Editing a nanobody against a Syntrophus DUF3562 domain-containing protein

Target sequence: MEPLKLGEETERKKHQQSIEDLCRLLEMPMEKISAAYAQELEMMRHTAKIKEFLPILVSRKVKSFLRRP

Starting nanobody, numbered sequentially along the chain: QVQLVESGGGLVQAGDSLTLSCAASGRTFSILIEGWFRQHPGKEREFVASIIVSDGSTYYADSVKGRFTISRDDVKNMVYLQMNSLKPEDTAVYYCAAIGADGDNPGYDGFDYWGQGTQVTVSS

This is the structural model for those sequences.
């Protein structure tokens, strides 16, 4: 396992905050939101050129997916 | 939903400064990230600069770091690109762009909304 860098810790905290915000917005269990978020993050991580956008882009995608009519 | 209109482009000499403006209208409360791209003749649009609305964080392409500054006026819903020490290589059409809360575009790092572009020409 590779040790976390300071930038990576900051990124993880932003992802966790985004997950918590999504839970409040969608009124859904943390477990469901975290699972959907992690799946979308893994898919986007490999193609994102600006990693700092990922919490915003993943949150947007998770919200769209889970709010389907 | 969101309309973006650029202004401030023009013809300048190498070494000059120029400020581009981007006015946003419509559902502006949904804007998450604003940025600038540019397109050289015959090439794809390339990222220049961005600002995250929620915390003011900025990001720049390496080619413009130290010369260009992006800023945002939240009251006026305006975004600015201050371009200093301009070079002929900066000649391009500059586009204002935004990532919105309701967008889903996978291309261009998720930028959904685009202005019509403003020409910047830097002569030597």
């Amino acid at each position: 396992m590779e040790p976390l860098k300071l930038g990576e810790e900051t990124e993880r905290k932003k992802h966790q905050q985004s997950i918590e915000d999504l839970c409040r917005l969608l009124e859904m269990p943390m477990e469901k939101i975290s699972a959907a978020y992690a799946q979308e993050l893994e898919m986007m991580r490999h193609t994102a050129k600006i990693k700092e956008f990922l919490p915003i882009l993943v949150s947007r995608k998770v919200k769209s997916f889970l709010r389907r009519p | 939903q969101v309309q973006l209109v650029e202004s401030g482009g023009g013809l300048v000499q190498a070494g000059d400064s120029l400020t581009l403006s981007c006015a946003a209208s419509g559902r502006t409360f949904s804007i998450l990230i604003e940025g600038w791209f540019r397109q050289h003749p015959g090439k794809e649009r390339e990222f220049v600069a961005s600002i995250i609305v929620s915390d003011g964080s900025t990001y720049y392409a390496d080619s413009v770091k130290g010369r260009f500054t992006i800023s945002r006026d939240d009251v006026k819903n305006m975004v600015y690109l201050q371009m200093n020490s301009l070079k002929p290589e900066d000649t391009a059409v500059y586009y204002c762009a935004a990532i919105g809360a309701d967008g889903d575009n996978p291309g261009y790092d998720g930028f959904d909304y685009w202005g019509q572009g403003t020409q910047v020409t830097v002569s030597s």

All structures and effects on binding here were computed, not measured.

Step 1. I33V, Y108P and F111A were predicted to bind worse than the starting design, which stayed the lead. Binder I33 (CDR1) had rested against target F53 and I56, and F111 (CDR3) against F53, while Y108 (CDR3) had no steady partner. The variant could not be placed reliably, so lost hydrophobic cover on F53 was only a possible explanation.

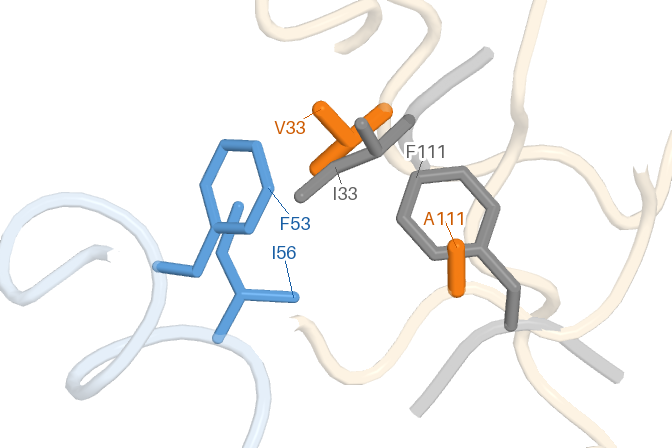
I33V and F111A near target F53 and I56, with old side chains gray, new ones orange and target residues blue. Each close-up shows one of several predicted models, with close polar atoms joined by dashes; some don't hold up in repeat predictions, and the text doesn't count them.

Step 2. I52A and D112E decreased predicted binding and were dropped. Binder I52 (CDR2) had leaned on target I56, and D112 (CDR3) had formed a salt bridge with target R60. Alanine has less reach and glutamate puts the charge farther out, but without a trustworthy pose neither could be blamed.

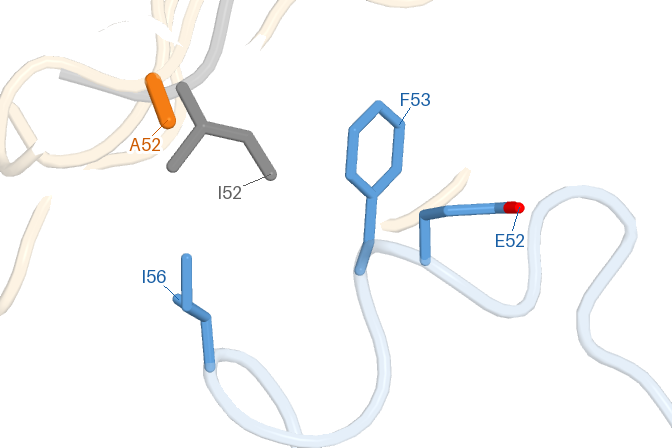
I52A beside target E52, F53 and I56.

Step 3. G100S and F111M, both in CDR3, tightened the modelled hold, making this the current lead. S100 kept the backbone hydrogen bond to target R60, and M111 still lay against target F53. Elsewhere, binder F37 gained contact with target I50, and binder Y108 with target K49. Flexible, hydrophobic methionine may have let the surfaces settle together, though the edits were not separated.

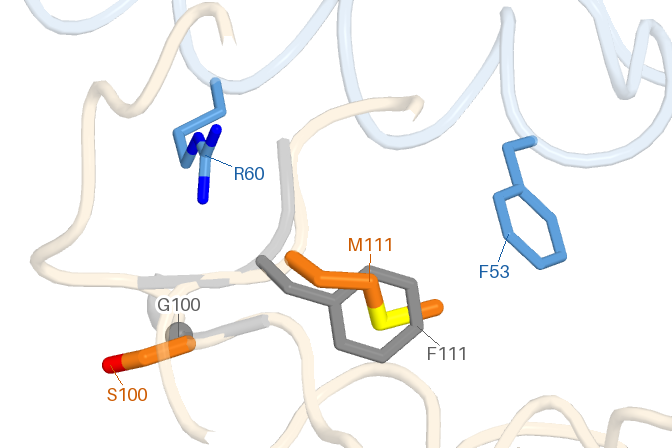
G100S and F111M with target F53 and R60.

Step 4. S50D and M111T were strongly unfavorable in the prediction and were discarded. Binder S50 (CDR2) and M111 had both bordered target F53. No dependable pose emerged, but burying a carboxylate beside an aromatic ring, or swapping methionine for a short polar residue, could each be costly.

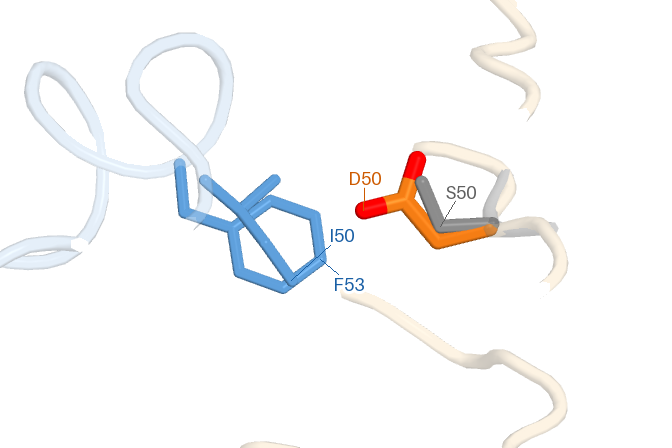
S50D near target I50 and F53, with the variant laid onto the earlier pose.

Step 5. I33V and Y108P were predicted to make the binder stick more tightly, and both were kept. V33 still covered target F53 and I56. P108 retained the contact with target K49 and added a backbone-to-backbone hydrogen bond to it, while binder D109 lost its links to target K49 and I50. Proline may have stiffened CDR3 in a shape suited to this target loop. The result also cast suspicion on F111A in step 1, although the background had changed.

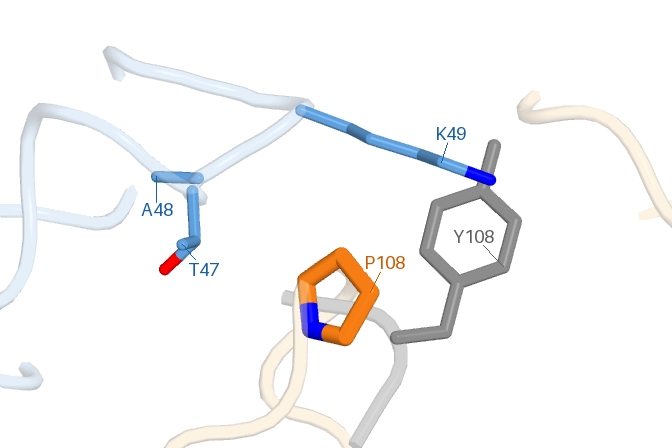
Y108P beside target T47, A48 and K49, with the old binder laid onto the new pose.

Step 6. Between the current lead and a variant with S100G, P108F and G110Y, the lead was by far the better predicted binder and stayed. G100 still bonded to target R60. Y110 (CDR3) hydrogen-bonded to target T47 and reached A48 and L57, where glycine had only grazed L57. However, F108 lost the backbone bond to target K49, and binder E44 lost its salt bridge to that lysine. The new contacts apparently could not offset the loosening around K49.

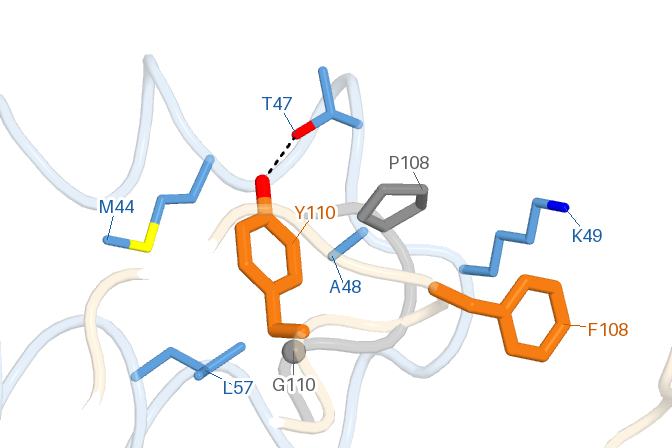
G110Y and P108F among target M44, T47, A48, K49 and L57.

Step 7. G110S and M111K scored far worse than the current lead in the model and were set aside. The variant had no reliable placement. Lysine would bring a charge to where methionine had covered target F53, and serine might restrict a backbone that needed glycine.

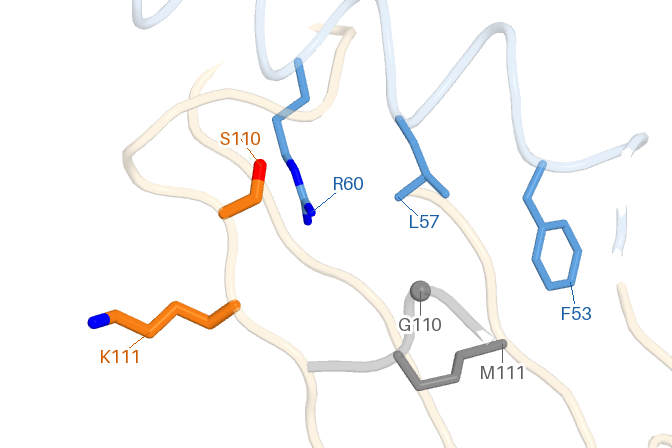
G110S and M111K near target F53, L57 and R60, with the variant laid onto the earlier pose.

Step 8. V33A, I99V and G110Y sharply decreased predicted binding, so the lead stood. A33 kept target F53 but lost I56. V99 (CDR3) also kept F53, trading target L57 for I56, and Y110 again reached target A48 and L57. Either thinner packing on this helix or bulk at binder position 110 could have been responsible.

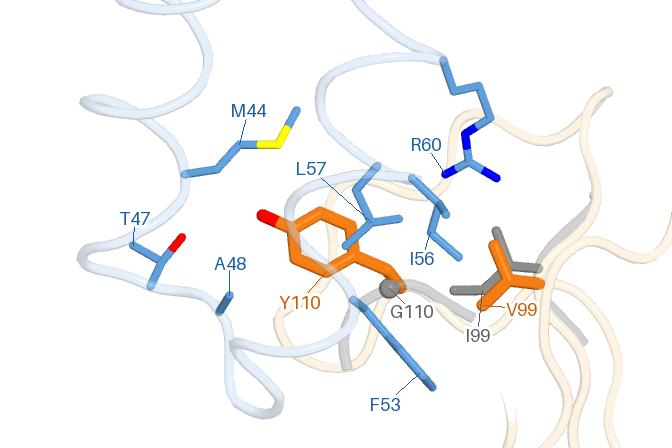
I99V and G110Y among target M44, T47, A48, F53, I56, L57 and R60.

Step 9. P106L and P108N, both in CDR3, loosened the computed hold and were not kept. L106 gained contact with target M44, and N108 preserved both the packing and the backbone bond at target K49. The contacts did not explain the decline, though removing two prolines may have made the loop floppier.

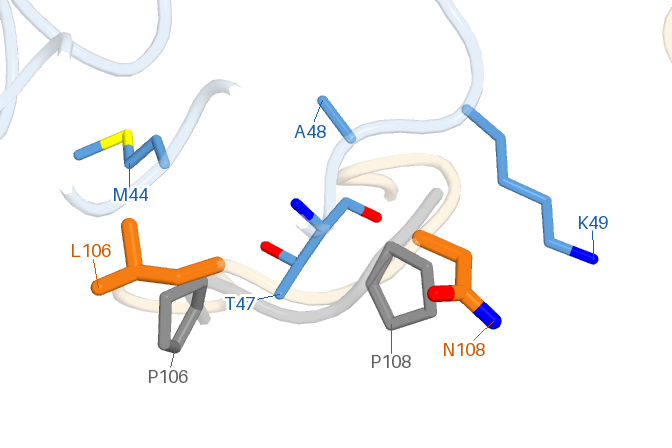
P108N and P106L near target M44, T47, A48 and K49.

Step 10. S50G and S100N had essentially no predicted effect, leaving the lead unchanged. G50 only brushed target F53, while N100 maintained the bond to target R60. Glycine, serine and asparagine had now all made that bond, as expected of a backbone interaction.

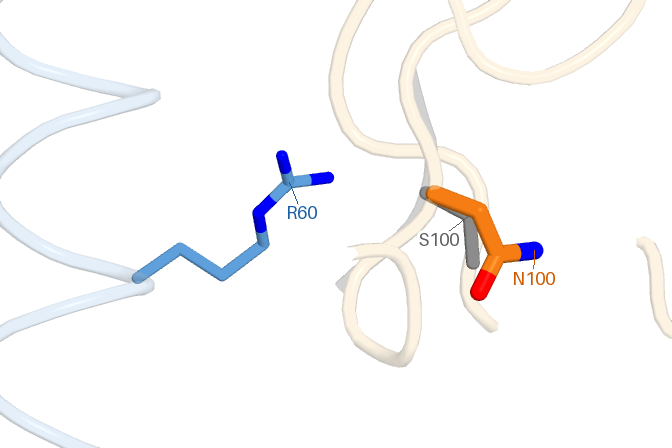
S100N beside target R60.

Step 11. With D104T, P106S and D109I, all in CDR3, the binder was expected to stick more tightly, and this became the current lead. T104 skimmed target R60 as aspartate had, and S106 came into light contact with target M44 and K61. I109 settled against target I50, which D109 had hardly reached. Replacing a charge with a hydrophobic partner for I50 was the likeliest benefit, though it was never tested alone.

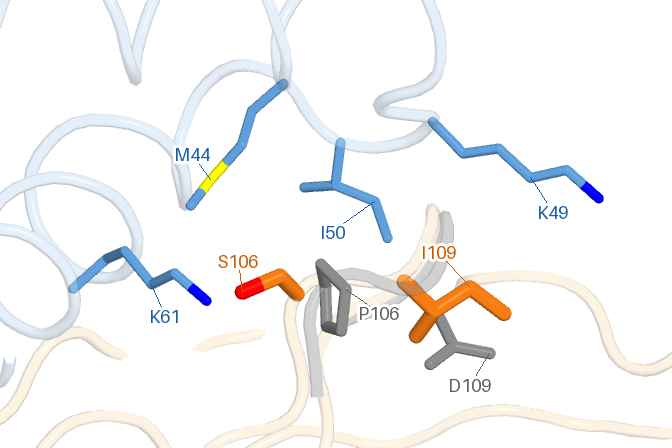
D109I and P106S with target M44, K49, I50 and K61.

Step 12. Of the current lead and a variant carrying F29S, E34N and S54K, neither was the better predicted binder, so the lead remained. Binder positions 29 and 34 (CDR1) had no lasting target contact before or after. K54 (CDR2) formed a new salt bridge with target D21, perhaps too exposed to water to be worth much.

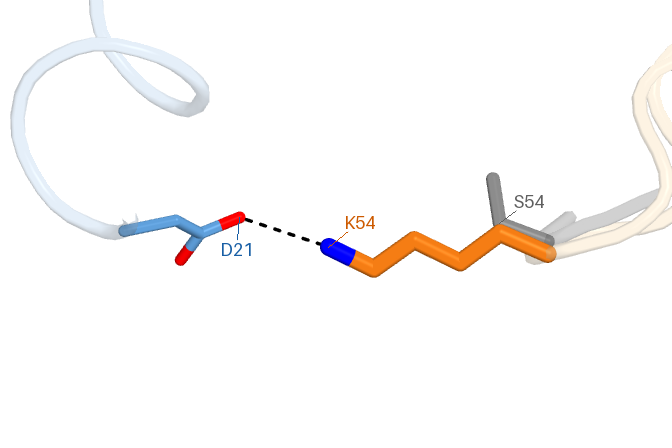
S54K and target D21.

Step 13. G103D, T104Q and N105R, all in CDR3, were modelled as far worse than the current lead and were dropped. D103 kept its backbone bond to target R60, and Q104 gained a hydrogen bond to target S64. But R105 lost the backbone bond that N105 had made to R60, possibly because the two arginines repelled each other.

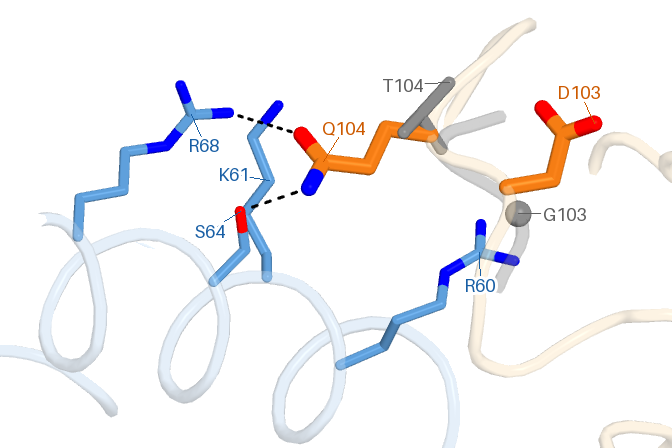
T104Q and G103D near target R60, K61, S64 and R68.

Step 14. F29S and S54K produced no real change in predicted binding and were not adopted. K54 again paired with target D21, S29 stayed out of contact, and binder S57 replaced binder Y59 as the hydrogen-bond partner of target K14. Comparison with step 12 suggested that E34N had mattered little.

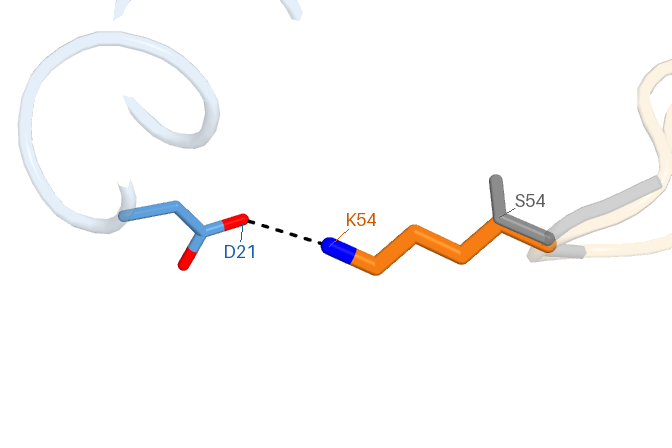
S54K next to target D21.

Step 15. Y59V, G103S and G110T left the predicted hold much looser, and the lead stayed. V59 (CDR2) still met target E52 but had no hydroxyl to bond with target K14. S103 lost the backbone bond to target R60, T110 lost glycine's light contacts, and binder P108 came away from target K49. Replacing two glycines may have reshaped CDR3, disturbing both of its anchors.

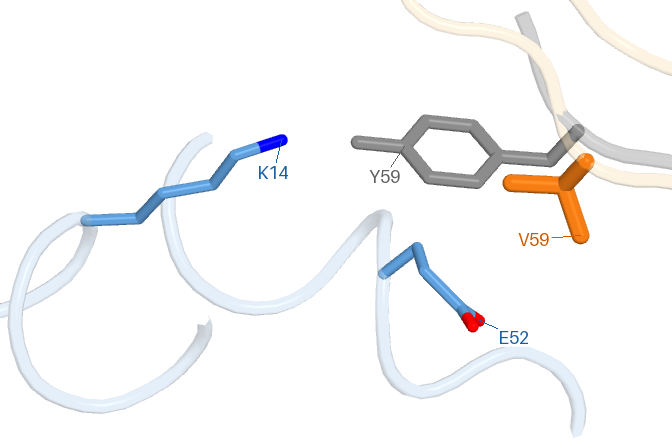
Y59V with target K14 and E52.

Step 16. Y59D, A101W and N105Q were strongly unfavorable in the model and were discarded. D59 lost the bond to target K14 and put a negative charge close to target E52. In CDR3, W101 only grazed target R60, like the alanine before it, and Q105 kept the backbone bond. Charge repulsion was a plausible cause, though the bulky tryptophan could have contributed.

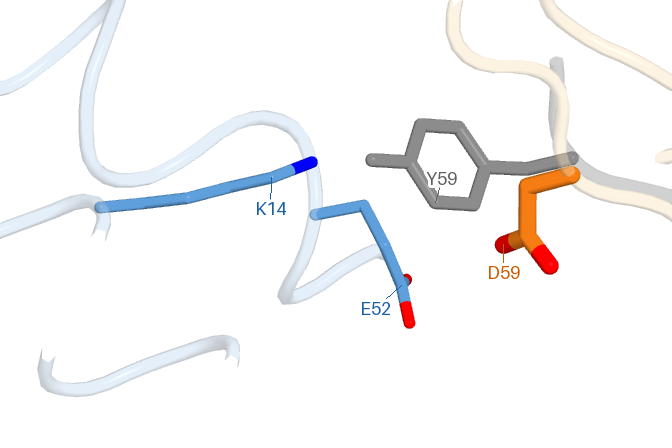
Y59D with target K14 and E52.

Step 17. V33F, S50F and G103Q were predicted to make the binder stick far less tightly and were not kept. No convincing pose was found. Two added rings may have crowded target F53, and glutamine replaced a glycine whose backbone had bonded to target R60.

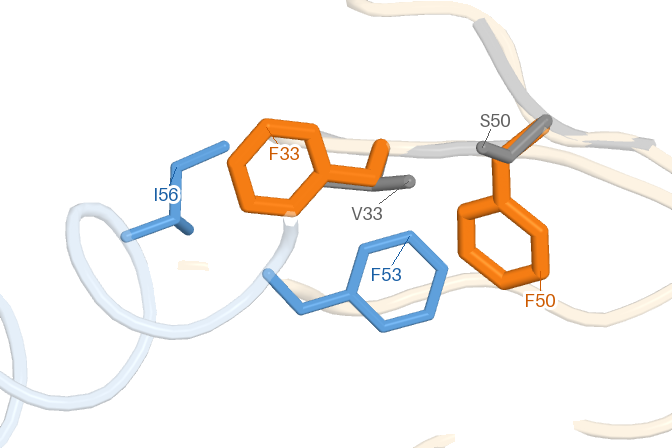
V33F and S50F near target F53 and I56, with the variant laid onto the earlier pose.

The best design was the lead from step 11, carrying I33V, G100S, D104T, P106S, Y108P, D109I and F111M. It was predicted to bind far better than the start, with moderate confidence in its modelled interface.

Final sequence: QVQLVESGGGLVQAGDSLTLSCAASGRTFSILVEGWFRQHPGKEREFVASIIVSDGSTYYADSVKGRFTISRDDVKNMVYLQMNSLKPEDTAVYYCAAISADGTNSGPIGMDYWGQGTQVTVSS

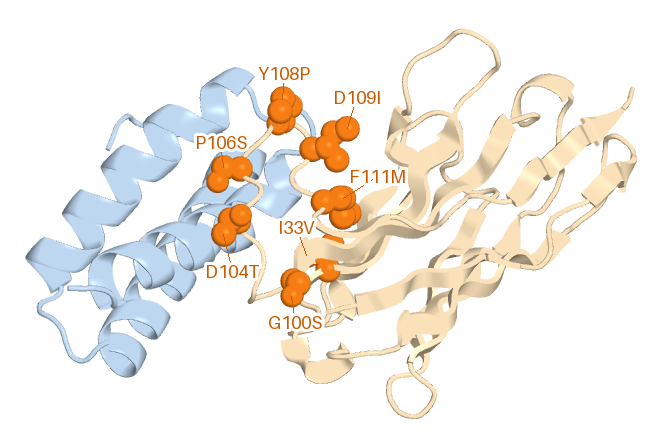
The final complex, with the target pale blue, the binder pale orange and side chains that differ from the start as orange spheres.

The predictions favored moderately sized hydrophobic side chains over target F53, I56 and L57, supplied by binder L32, V33, I52, I99 and M111, with a small residue at binder position 50. At the target's loop, they favored binder F37, F47 and I109 around I50, and binder P108 and E44 on K49. Target R60 was engaged by binder D112 and the backbones of S100, G103 and N105, while binder Y59 spanned target K14 and E52.

Since edits came in groups, the things to avoid were less certain. The predictions disfavored variants that shrank the hydrophobic side chains, put charge or extra rings beside target F53, placed an acid near target E52, or replaced binder G103 or G110. Reaching out to target D21 brought no computed gain.